Side-chain substitutions in a nanobody designed against a PadR-family regulator

Target, a PadR N-terminal domain-containing transcription regulator from Bradyrhizobium: MTEQNQVQLKKGALELCVLALLARGESYAYEIASALASGVGMGEGTIYPLMRRMQDDGLVETRLAESNSGPPRKYYRLTPAGRAAFTAQKREWRTFTDAVNKLLGER

Starting nanobody (VHH), with residues numbered sequentially along each chain: EVQLVESGGGLVQPGRSLTLSCAASGSTEGVYYEGWYRQAPGKQRELVAAIVDDYTSYADSVKGRFTISRDNAKNSIYLQMNSLRPEDTALYYCARGSVLFGGERYWGQGTQVTVSS

Folding the sequences together gives this model.
């Protein structure tokens, strides 16, 4: 099995993973990238362009948080449209994975 | 294929209103992003408003003045623009894309909005 096949399978769910993380609460970009690198093995070079696209789609927004000792830090949170996208993507993912698992003879 | 056609742009005085329309031909199953974007000369394209199902998001610069809506029977989205300002002058585009798995986004041709005395 090639690494390329594994990367393609993971990319189909990356947006959903970002939405799921932000549904738990707002996060700084590095926290999102770290969680996805450790959880699903995707590199930071994939995550930041994805975050930019999600912002351009209106699913996430950024805010600046003032820092006591340095430049303001940027954090991400879901918009109302982003929360709706999360609900829709989560449902479609469950439907799809249930169907695939049934065909694979699992559960 | 999905084709998007914008209409409703024009020249208006500051403080007036316009309604932009975007008619889509063709349909896709599932849930999709729809939105209005704008690009002024010499600037980057920016999101104005987005809608997924009945949930919306807005750029800070237009909150409280612009409203995005959708009419599924007409396969169309709208942008109601109130209290227009000269800085709203731009070419306005609609866009549609799937919420799932990074599908391609389709763009309209754009409709010009000019706010000037």
């Amino acid at each position: 099995m090639t690494e390329q096949n594994q990367v393609q399978l993971k990319k189909g769910a990356l947006e959903l993973c970002v939405l799921a993380l932000l549904a738990r609460g707002e996060s700084y970009a590095y926290e999102i990238a770290s969680a996805l690198a450790s959880g699903v093995g995707m590199g930071e070079g994939t995550i930041y362009p994805l975050m930019r696209r999600m912002q351009d789609d209106g699913l996430v927004e950024t805010r600046l948080a003032e820092s006591n000792s340095g430049p303001p830090r940027k954090y991400y949170r879901l918009t109302p449209a982003g929360r709706a996208a999360f609900t829709a993507q989560k449902r479609e993912w469950r439907t799809f994975t249930d169907a695939v698992n049934k065909l694979l003879g699992e559960r | 294929e999905v084709q998007l056609v914008e209409s409703g742009g024009g020249l208006v005085q500051p403080g007036r209103s316009l309604t932009l329309s975007c008619a889509a031909s063709g349909s896709t199953e599932g849930v999709y992003y729809e939105g209005w974007y704008r690009q002024a000369p010499g600037k980057q394209r920016e999101l104005v408003a987005a809608i997924v199902d009945d949930y919306t998001s807005y750029a800070d610069s237009v909150k409280g003045r612009f409203t995005i809506s959708r009419d599924n029977a007409k396969n169309s989205i709208y942008l109601q623009m109130n209290s227009l300002r000269p800085e709203d002058t731009a070419l306005y585009y609609c866009a549609r894309g799937s919420v799932l798995f990074g599908g391609e986004r389709y763009w309209g041709q754009g409709t010009q909005v000019t706010v000037s005395s």

The site was mostly helical. On the target, T79, P80 and the alanines A81, A84, A85 and A88 formed a largely nonpolar face leading to Q89 and E92. Beside it lay a charged region comprising K11, E15, R53, D56 and D57, and a loop containing G58 and L59.

All structures and binding effects here were computed and would need experimental confirmation. Each variant was built from, and compared with, the baseline, meaning the best design up to that point.

1. The first variant changed V to K at position 99 and G to L at position 102, both in CDR3. The backbone of V99 had hydrogen-bonded to target Q89, while G102 had no steady partner. My read of the prediction was a loss in affinity. No reliable bound arrangement emerged, so the cause was uncertain: lysine may have suited the nonpolar face poorly, or the loop may have needed glycine's flexibility.

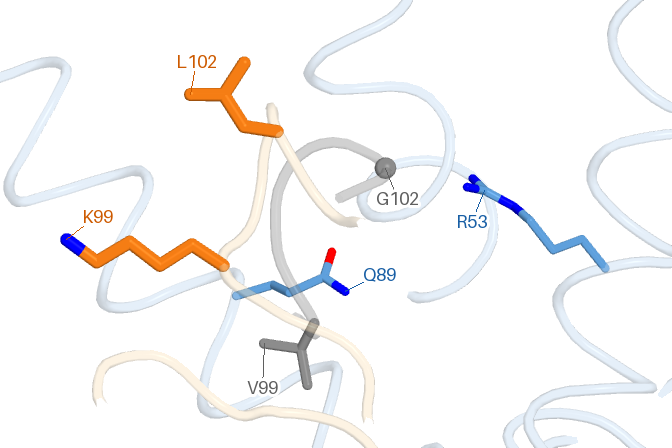
V to K at position 99 and G to L at position 102, overlaid on the baseline pose, with old side chains gray, new ones orange and target R53 and Q89 blue. Here and below, any dashes link polar atoms that lie close in one sampled model; some don't hold up in repeat predictions, and the text doesn't count them.

2. Next came Y to W at position 33, in CDR1, and V to N at position 99. Y33 had rested against target D57, and V99 had bonded to target Q89. Upon these substitutions, the complex was predicted to form far less readily. The new contacts could not be established, but a bulky indole beside an acidic patch and a polar amide replacing valine were both plausible costs.

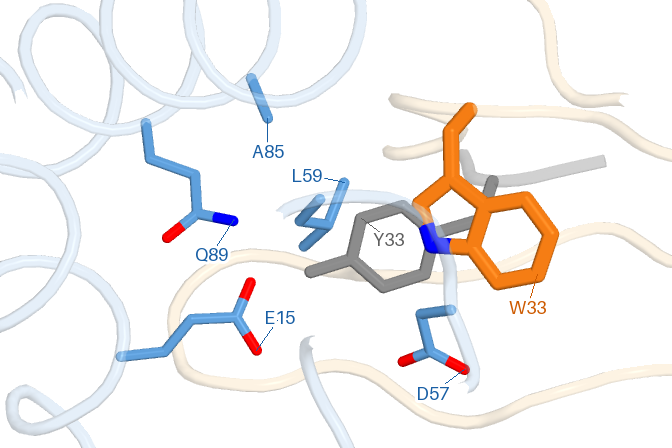
Y to W at position 33, with target E15, D57 and L59.

3. This variant changed V to L at position 99 and L to V at position 100. V99 had bonded to target Q89, and L100 had lain against target Q89 and E92. If the swap went ahead, the baseline would be roughly matched as a binder, by prediction, so it was not kept. L99 packed against target A85 and Q89, V100 made no lasting contact, and binder Y33 gained a hydrogen bond to target D57. Gains and losses may have cancelled.

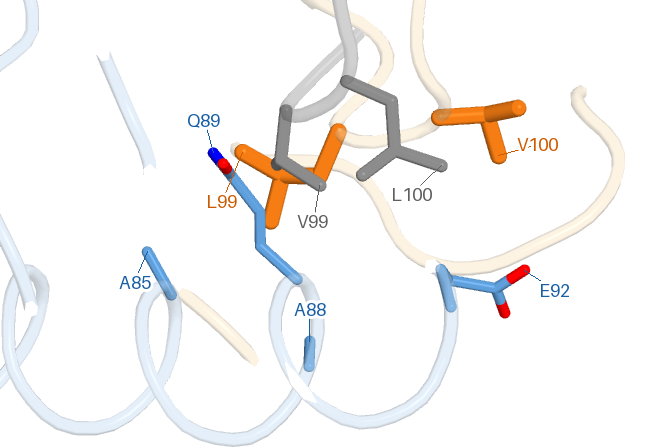
V to L at position 99 and L to V at position 100, with target A85, A88, Q89 and E92.

4. CDR2 received A to Y at position 50 and V to M at position 52. A50 had grazed target D57 and G58, and V52 had sat against target A81 and A84. Binding was evaluated for the pair, which hurt it badly in the prediction. The binder could not be placed with confidence. Both side chains grew, so crowding was a reasonable guess.

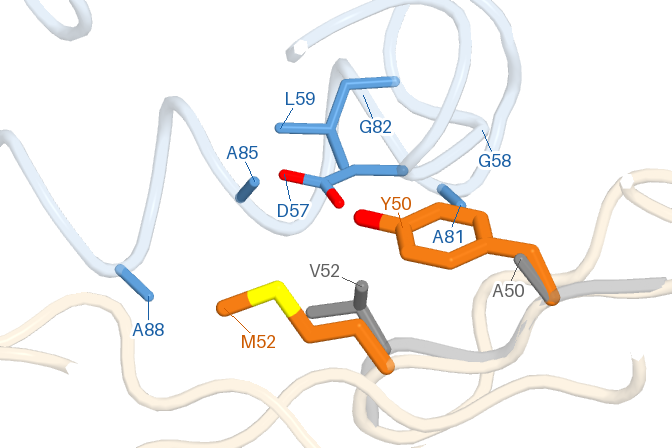
A to Y at position 50 and V to M at position 52, overlaid on the baseline pose, with target D57, G58, A81 and A85.

5. The substitutions here were S to N at position 57, in CDR2, and R to T at position 105, in CDR3. S57 had hydrogen-bonded to the backbone of target G58 and touched target T79, while R105 had formed a salt bridge with target D57. With these changes, the modelled binder appeared to bind much less tightly. Its placement was unresolved. Threonine could not supply arginine's charge, and asparagine may have been too large for serine's place.

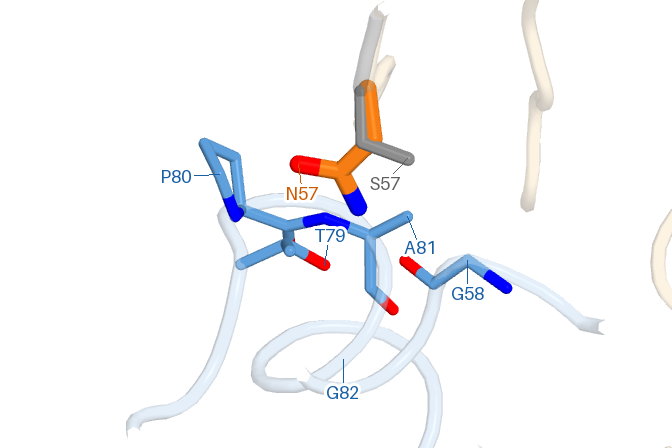
S to N at position 57, overlaid on the baseline pose, with target G58, T79 and P80.

6. Two valines were replaced, V to L at position 52 and V to N at position 99. The first had contacted target A81 and A84, and the second target Q89. I read the computed result as a large loss in affinity. No trustworthy contacts were available. Asparagine at 99 had now appeared in two poor variants, though leucine might also have fitted the alanine face less well than compact valine.

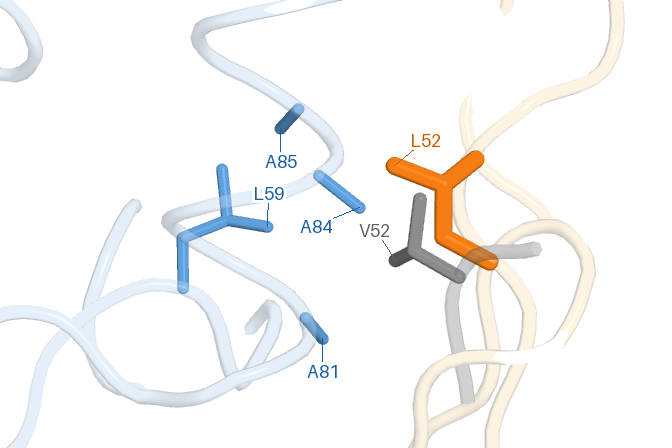
V to L at position 52, with target L59, A81, A84 and A85.

7. This variant paired V to M at position 52 with Y to L at position 55, both in CDR2. V52 had covered target A81 and A84, and Y55 target P80 and A84. Upon the change, the modelled complex formed far less readily. Its geometry remained uncertain. Alanines let a partner come close to a helix, so the longer methionine may have lacked room, although the loss of tyrosine could have contributed.

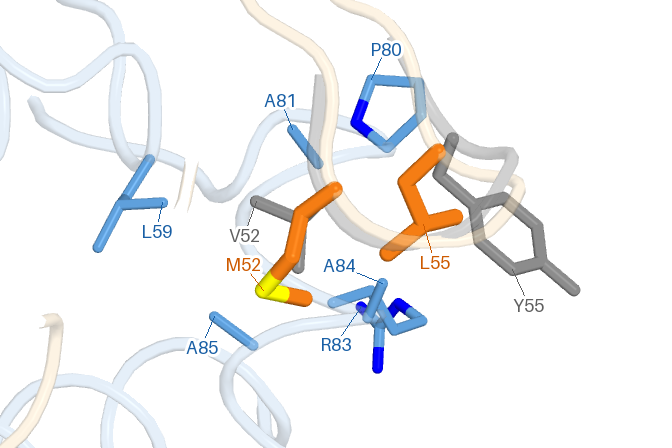
V to M at position 52 and Y to L at position 55, overlaid on the baseline pose, with target P80, A81 and A84.

8. Next were A to K at position 50 and Y to I at position 55. A50 had lightly brushed target D57 and G58, and Y55 had leaned on target P80 and A84. If these went ahead, the baseline was expected to remain the better binder. No dependable pose was found. Lysine might have complemented target D57, but its length, or isoleucine's shorter reach, perhaps outweighed any attraction.

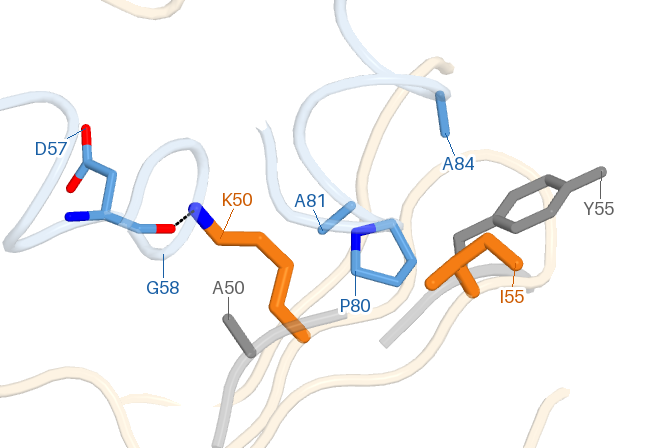
A to K at position 50 and Y to I at position 55, with target D57, G58, P80 and A84.

9. Two tyrosines were replaced, Y to R at position 33 and Y to R at position 55. Y33 had touched target D57, and Y55 target P80 and A84. When binding was computed, the pair helped greatly, and this variant became the baseline. R33 still packed against target D57 and now formed salt bridges with both it and target E15. R55 retained tyrosine's contacts, plausibly through its aliphatic stem. Charge pairing by R33 was the likeliest source of the gain, although neither substitution was tested alone.

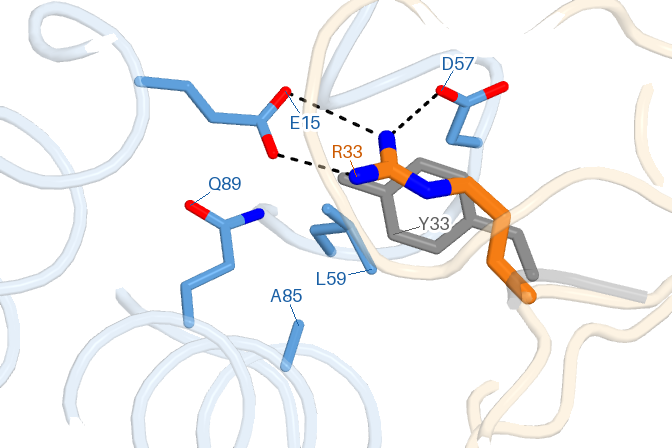
Y to R at position 33, with target E15, D57 and L59.

10. With both arginines carried forward, this variant added S to R at position 57 and F to Y at position 101, in CDR3. S57 had engaged target G58 and T79, and F101 had lain against target K11, G12 and E15. With the pair, the binder was predicted to hold the target much less tightly. It had no well-defined placement. Arginine may have been too long for a position where serine bonded directly to the target's backbone.

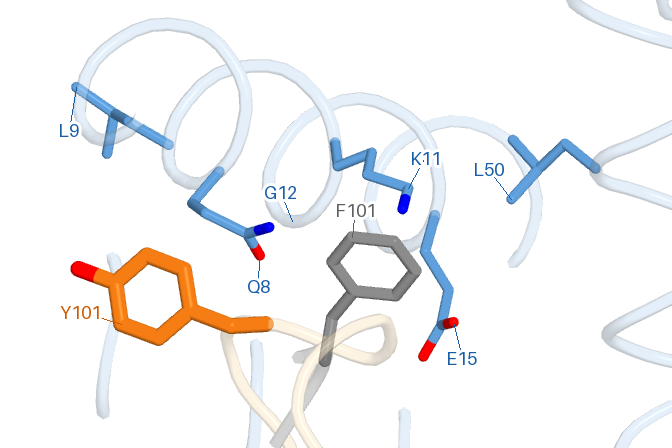
F to Y at position 101, with target Q8, K11, G12 and E15.

11. Here the changes were D to S at position 53, in CDR2, and F to W at position 101. Binder D53 had only skimmed target A84, while F101 had met target K11, G12 and E15. My read was a large predicted drop in affinity. S53 had no stable contact, W101 packed against target G12 and W93, and binder R105 was no longer close to target R53. The larger ring may have displaced CDR3, though an effect of S53 could not be excluded.

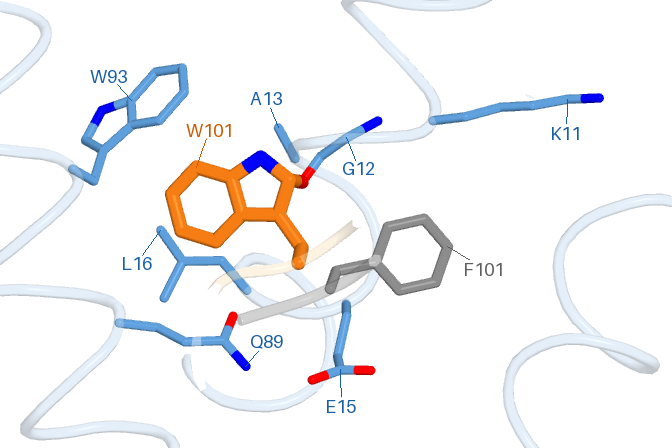
F to W at position 101, with target K11, G12, E15 and W93.

12. This variant combined R to Y at position 33 with L to S at position 100. R33 had bridged target E15 and D57, and L100 had packed against target Q89 and E92. Upon substitution, the complex was expected to form far less readily. The binder shifted, with Y33 touching target A81 and hydrogen-bonding to the backbone of target D57, and S100 bonding to target E92. Binder S57 lost its bond to target G58. Removing the salt bridges may have released an anchor for the whole pose.

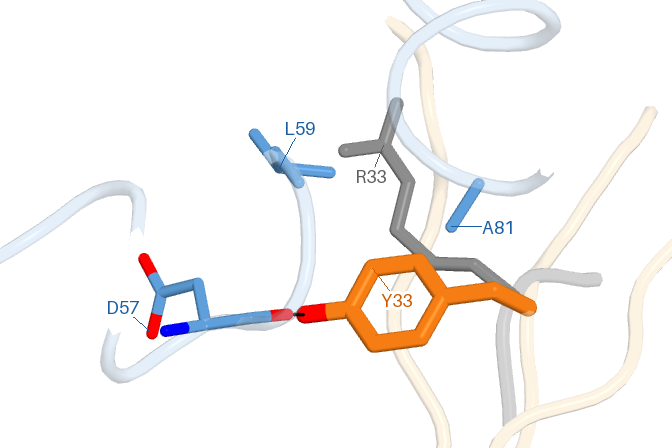
R to Y at position 33, with the baseline binder overlaid on the new pose beside target D57, L59 and A81.

13. Next came S to Y at position 57 and L to N at position 100. S57 had sat against target G58 and T79, and L100 against target Q89 and E92. If these were adopted, the baseline would be by far the better binder, according to the prediction. The new contacts were indeterminate. An aromatic ring could have crowded the target's loop, while asparagine offered less nonpolar surface than leucine.

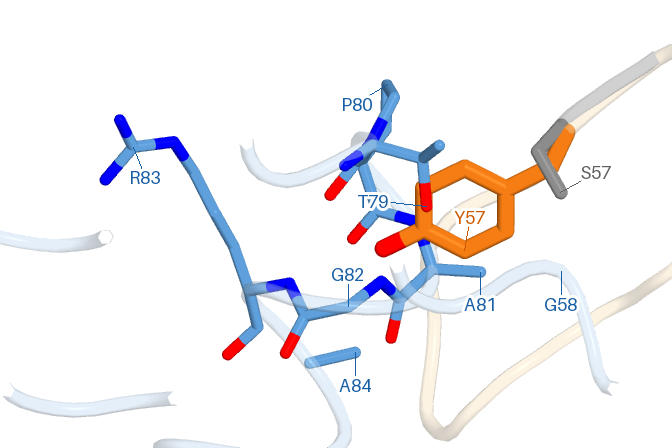
S to Y at position 57, overlaid on the baseline pose, with target G58, T79, P80 and A81.

14. CDR2 received D to G at position 53 and S to D at position 57. Binder D53 had made only marginal contact with target A84, and S57 had bonded to the backbone of target G58. Evaluation showed that the pair severely hurt predicted binding. No convincing complex resulted. A charged aspartate side chain cannot donate a hydrogen bond as serine can, which may have mattered, and glycine may have loosened the loop.

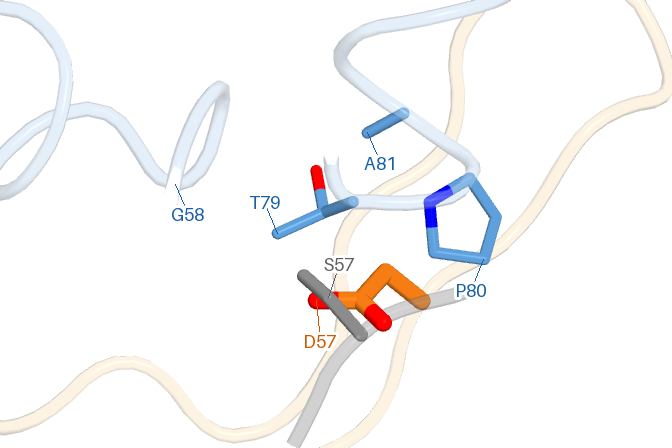
S to D at position 57, with target G58, T79, P80 and A81.

15. This variant changed Y to L at position 32, in CDR1, and L to S at position 100. Y32 had no persistent target contact, whereas L100 had touched target Q89 and E92. With both changes, the modelled binder appeared to bind less tightly. S100 hydrogen-bonded to target E92, but binder R33 stopped packing against target D57, and binder R105 lost its salt bridge to target D56. The new bond apparently did not repay these losses. The penalty was milder than in variant 12, which shared S100, supporting a role for the charge of R33.

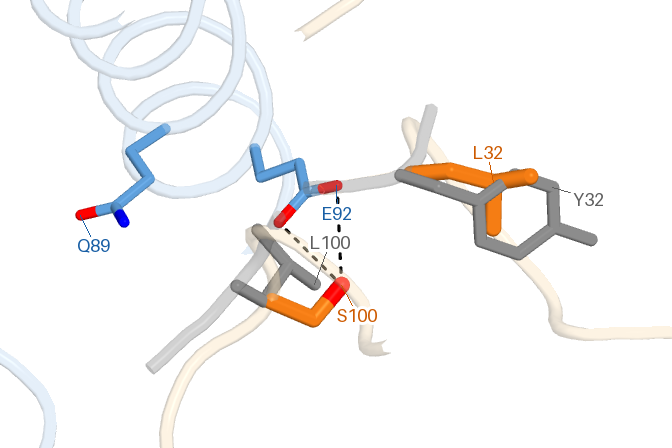
Y to L at position 32 and L to S at position 100, with target Q89 and E92.

16. The substitutions were V to Y at position 52 and F to N at position 101. V52 had nestled against target A81, A84 and A85, and F101 against target K11, G12 and E15. I read the prediction as a steep loss in affinity. Without a reliable structure, excess bulk on the alanine face and the missing ring at 101 both remained possible causes.

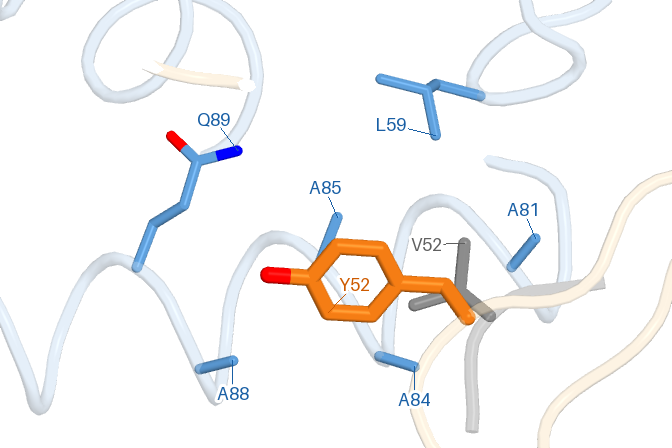
V to Y at position 52, with target A81, A84, A85 and A88.

17. Two arginines were replaced, R to Q at position 33 and R to F at position 105. R33 had paired with target E15 and D57, and R105 with target D56 and D57, close to the like-charged target R53. Upon these changes, the computed complex formed far less readily. Its contacts could not be assigned, but neither neutral side chain could form a salt bridge, which probably left the acidic patch without its partners.

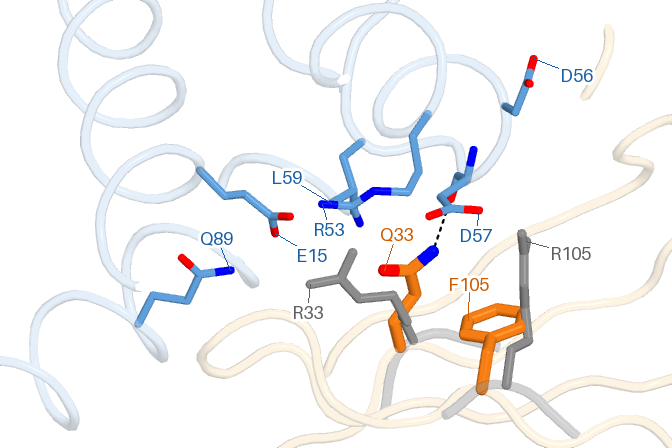
R to Q at position 33 and R to F at position 105, with target E15, R53, D56 and D57.

18. This variant carried V to I at position 52 and R to L at position 105. V52 had contacted target A81, A84 and A85, and R105 had bridged target D56 and D57. If the pair went ahead, the baseline was predicted to stay much the better binder. I52 kept valine's contacts, but L105 scarcely reached target D57, and binder Y37 lost its hydrogen bond to the backbone of target D56. This pointed toward the lost charge at 105, without clearing isoleucine.

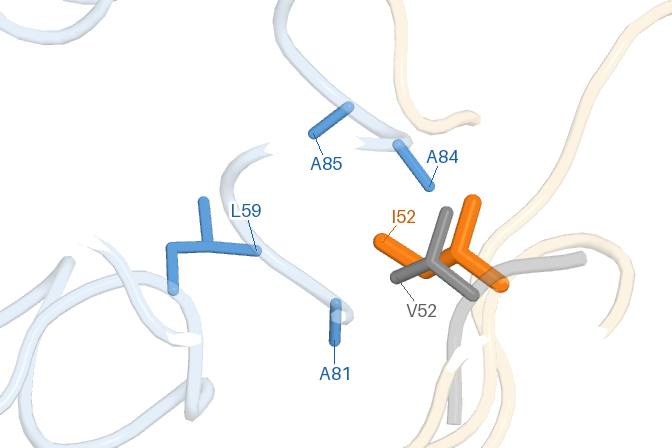
V to I at position 52, with target L59, A81, A84 and A85.

19. Here the changes were T to S at position 56, in CDR2, and F to Y at position 101. T56 had grazed target P80 and A81, and F101 had rested on target K11, G12 and E15. Binding was evaluated for the pair, which helped in the prediction, and the variant became the baseline. S56 kept the same light contacts, Y101 packed against target K11, and binder R105 gained packing against target R53. CDR3 may have settled more favorably, though the contacts did not clearly explain the gain. Since variant 10 also contained Y101, its loss more probably came from arginine at 57.

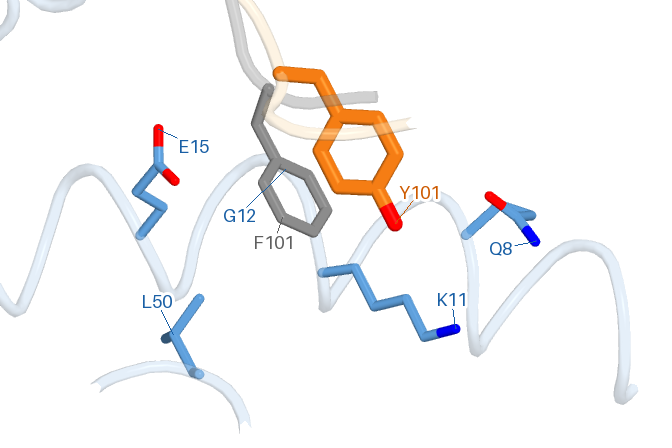
F to Y at position 101, with target Q8, K11, G12 and E15.

The best design overall was variant 19: EVQLVESGGGLVQPGRSLTLSCAASGSTEGVYREGWYRQAPGKQRELVAAIVDDRSSYADSVKGRFTISRDNAKNSIYLQMNSLRPEDTALYYCARGSVLYGGERYWGQGTQVTVSS

It differed from the start by R33, R55, S56 and Y101 and was predicted to bind far better, with moderate confidence in the modelled interface.

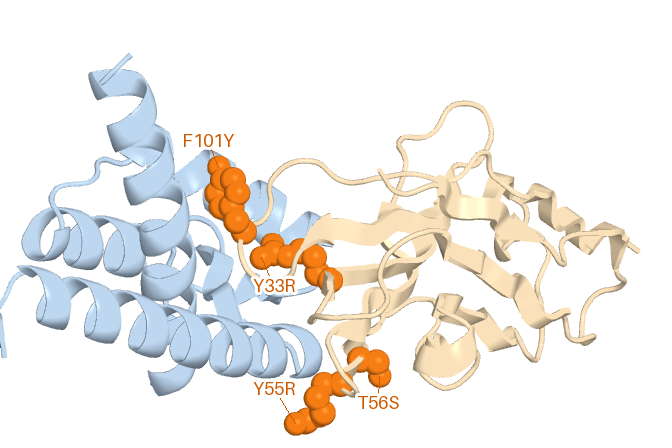
The whole final complex, with the target pale blue, the binder pale orange and the side chains that differ from the start as orange spheres.

The predictions favored a binder that met the target's acidic patch with positive charge: R33 against target E15 and D57, and R105 against target D56 and D57. Every variant that removed either arginine fared far worse. Hydrogen bonds surrounded these pairs, from framework Y37 to the backbone of target D56 and from the backbones of binder G102 and G103 to target R53.

Along the alanine-rich helix, they favored modest nonpolar side chains, namely valines at binder positions 31, 52 and 99, with leucine at 100 reaching target Q89 and E92. Position 55 accommodated tyrosine or arginine across target P80 and A84. Position 57 suited a small serine bonded to the backbone of target G58, and position 101 a single aromatic ring near target K11.

The changes to avoid were neutral residues at binder positions 33 and 105, larger ones at 50, 52 and 57, polar ones at 99 and 100, and tryptophan or asparagine at 101. Because substitutions always came in pairs, these predicted preferences were best supported where several variants agreed, as for valine at 52 and serine at 57.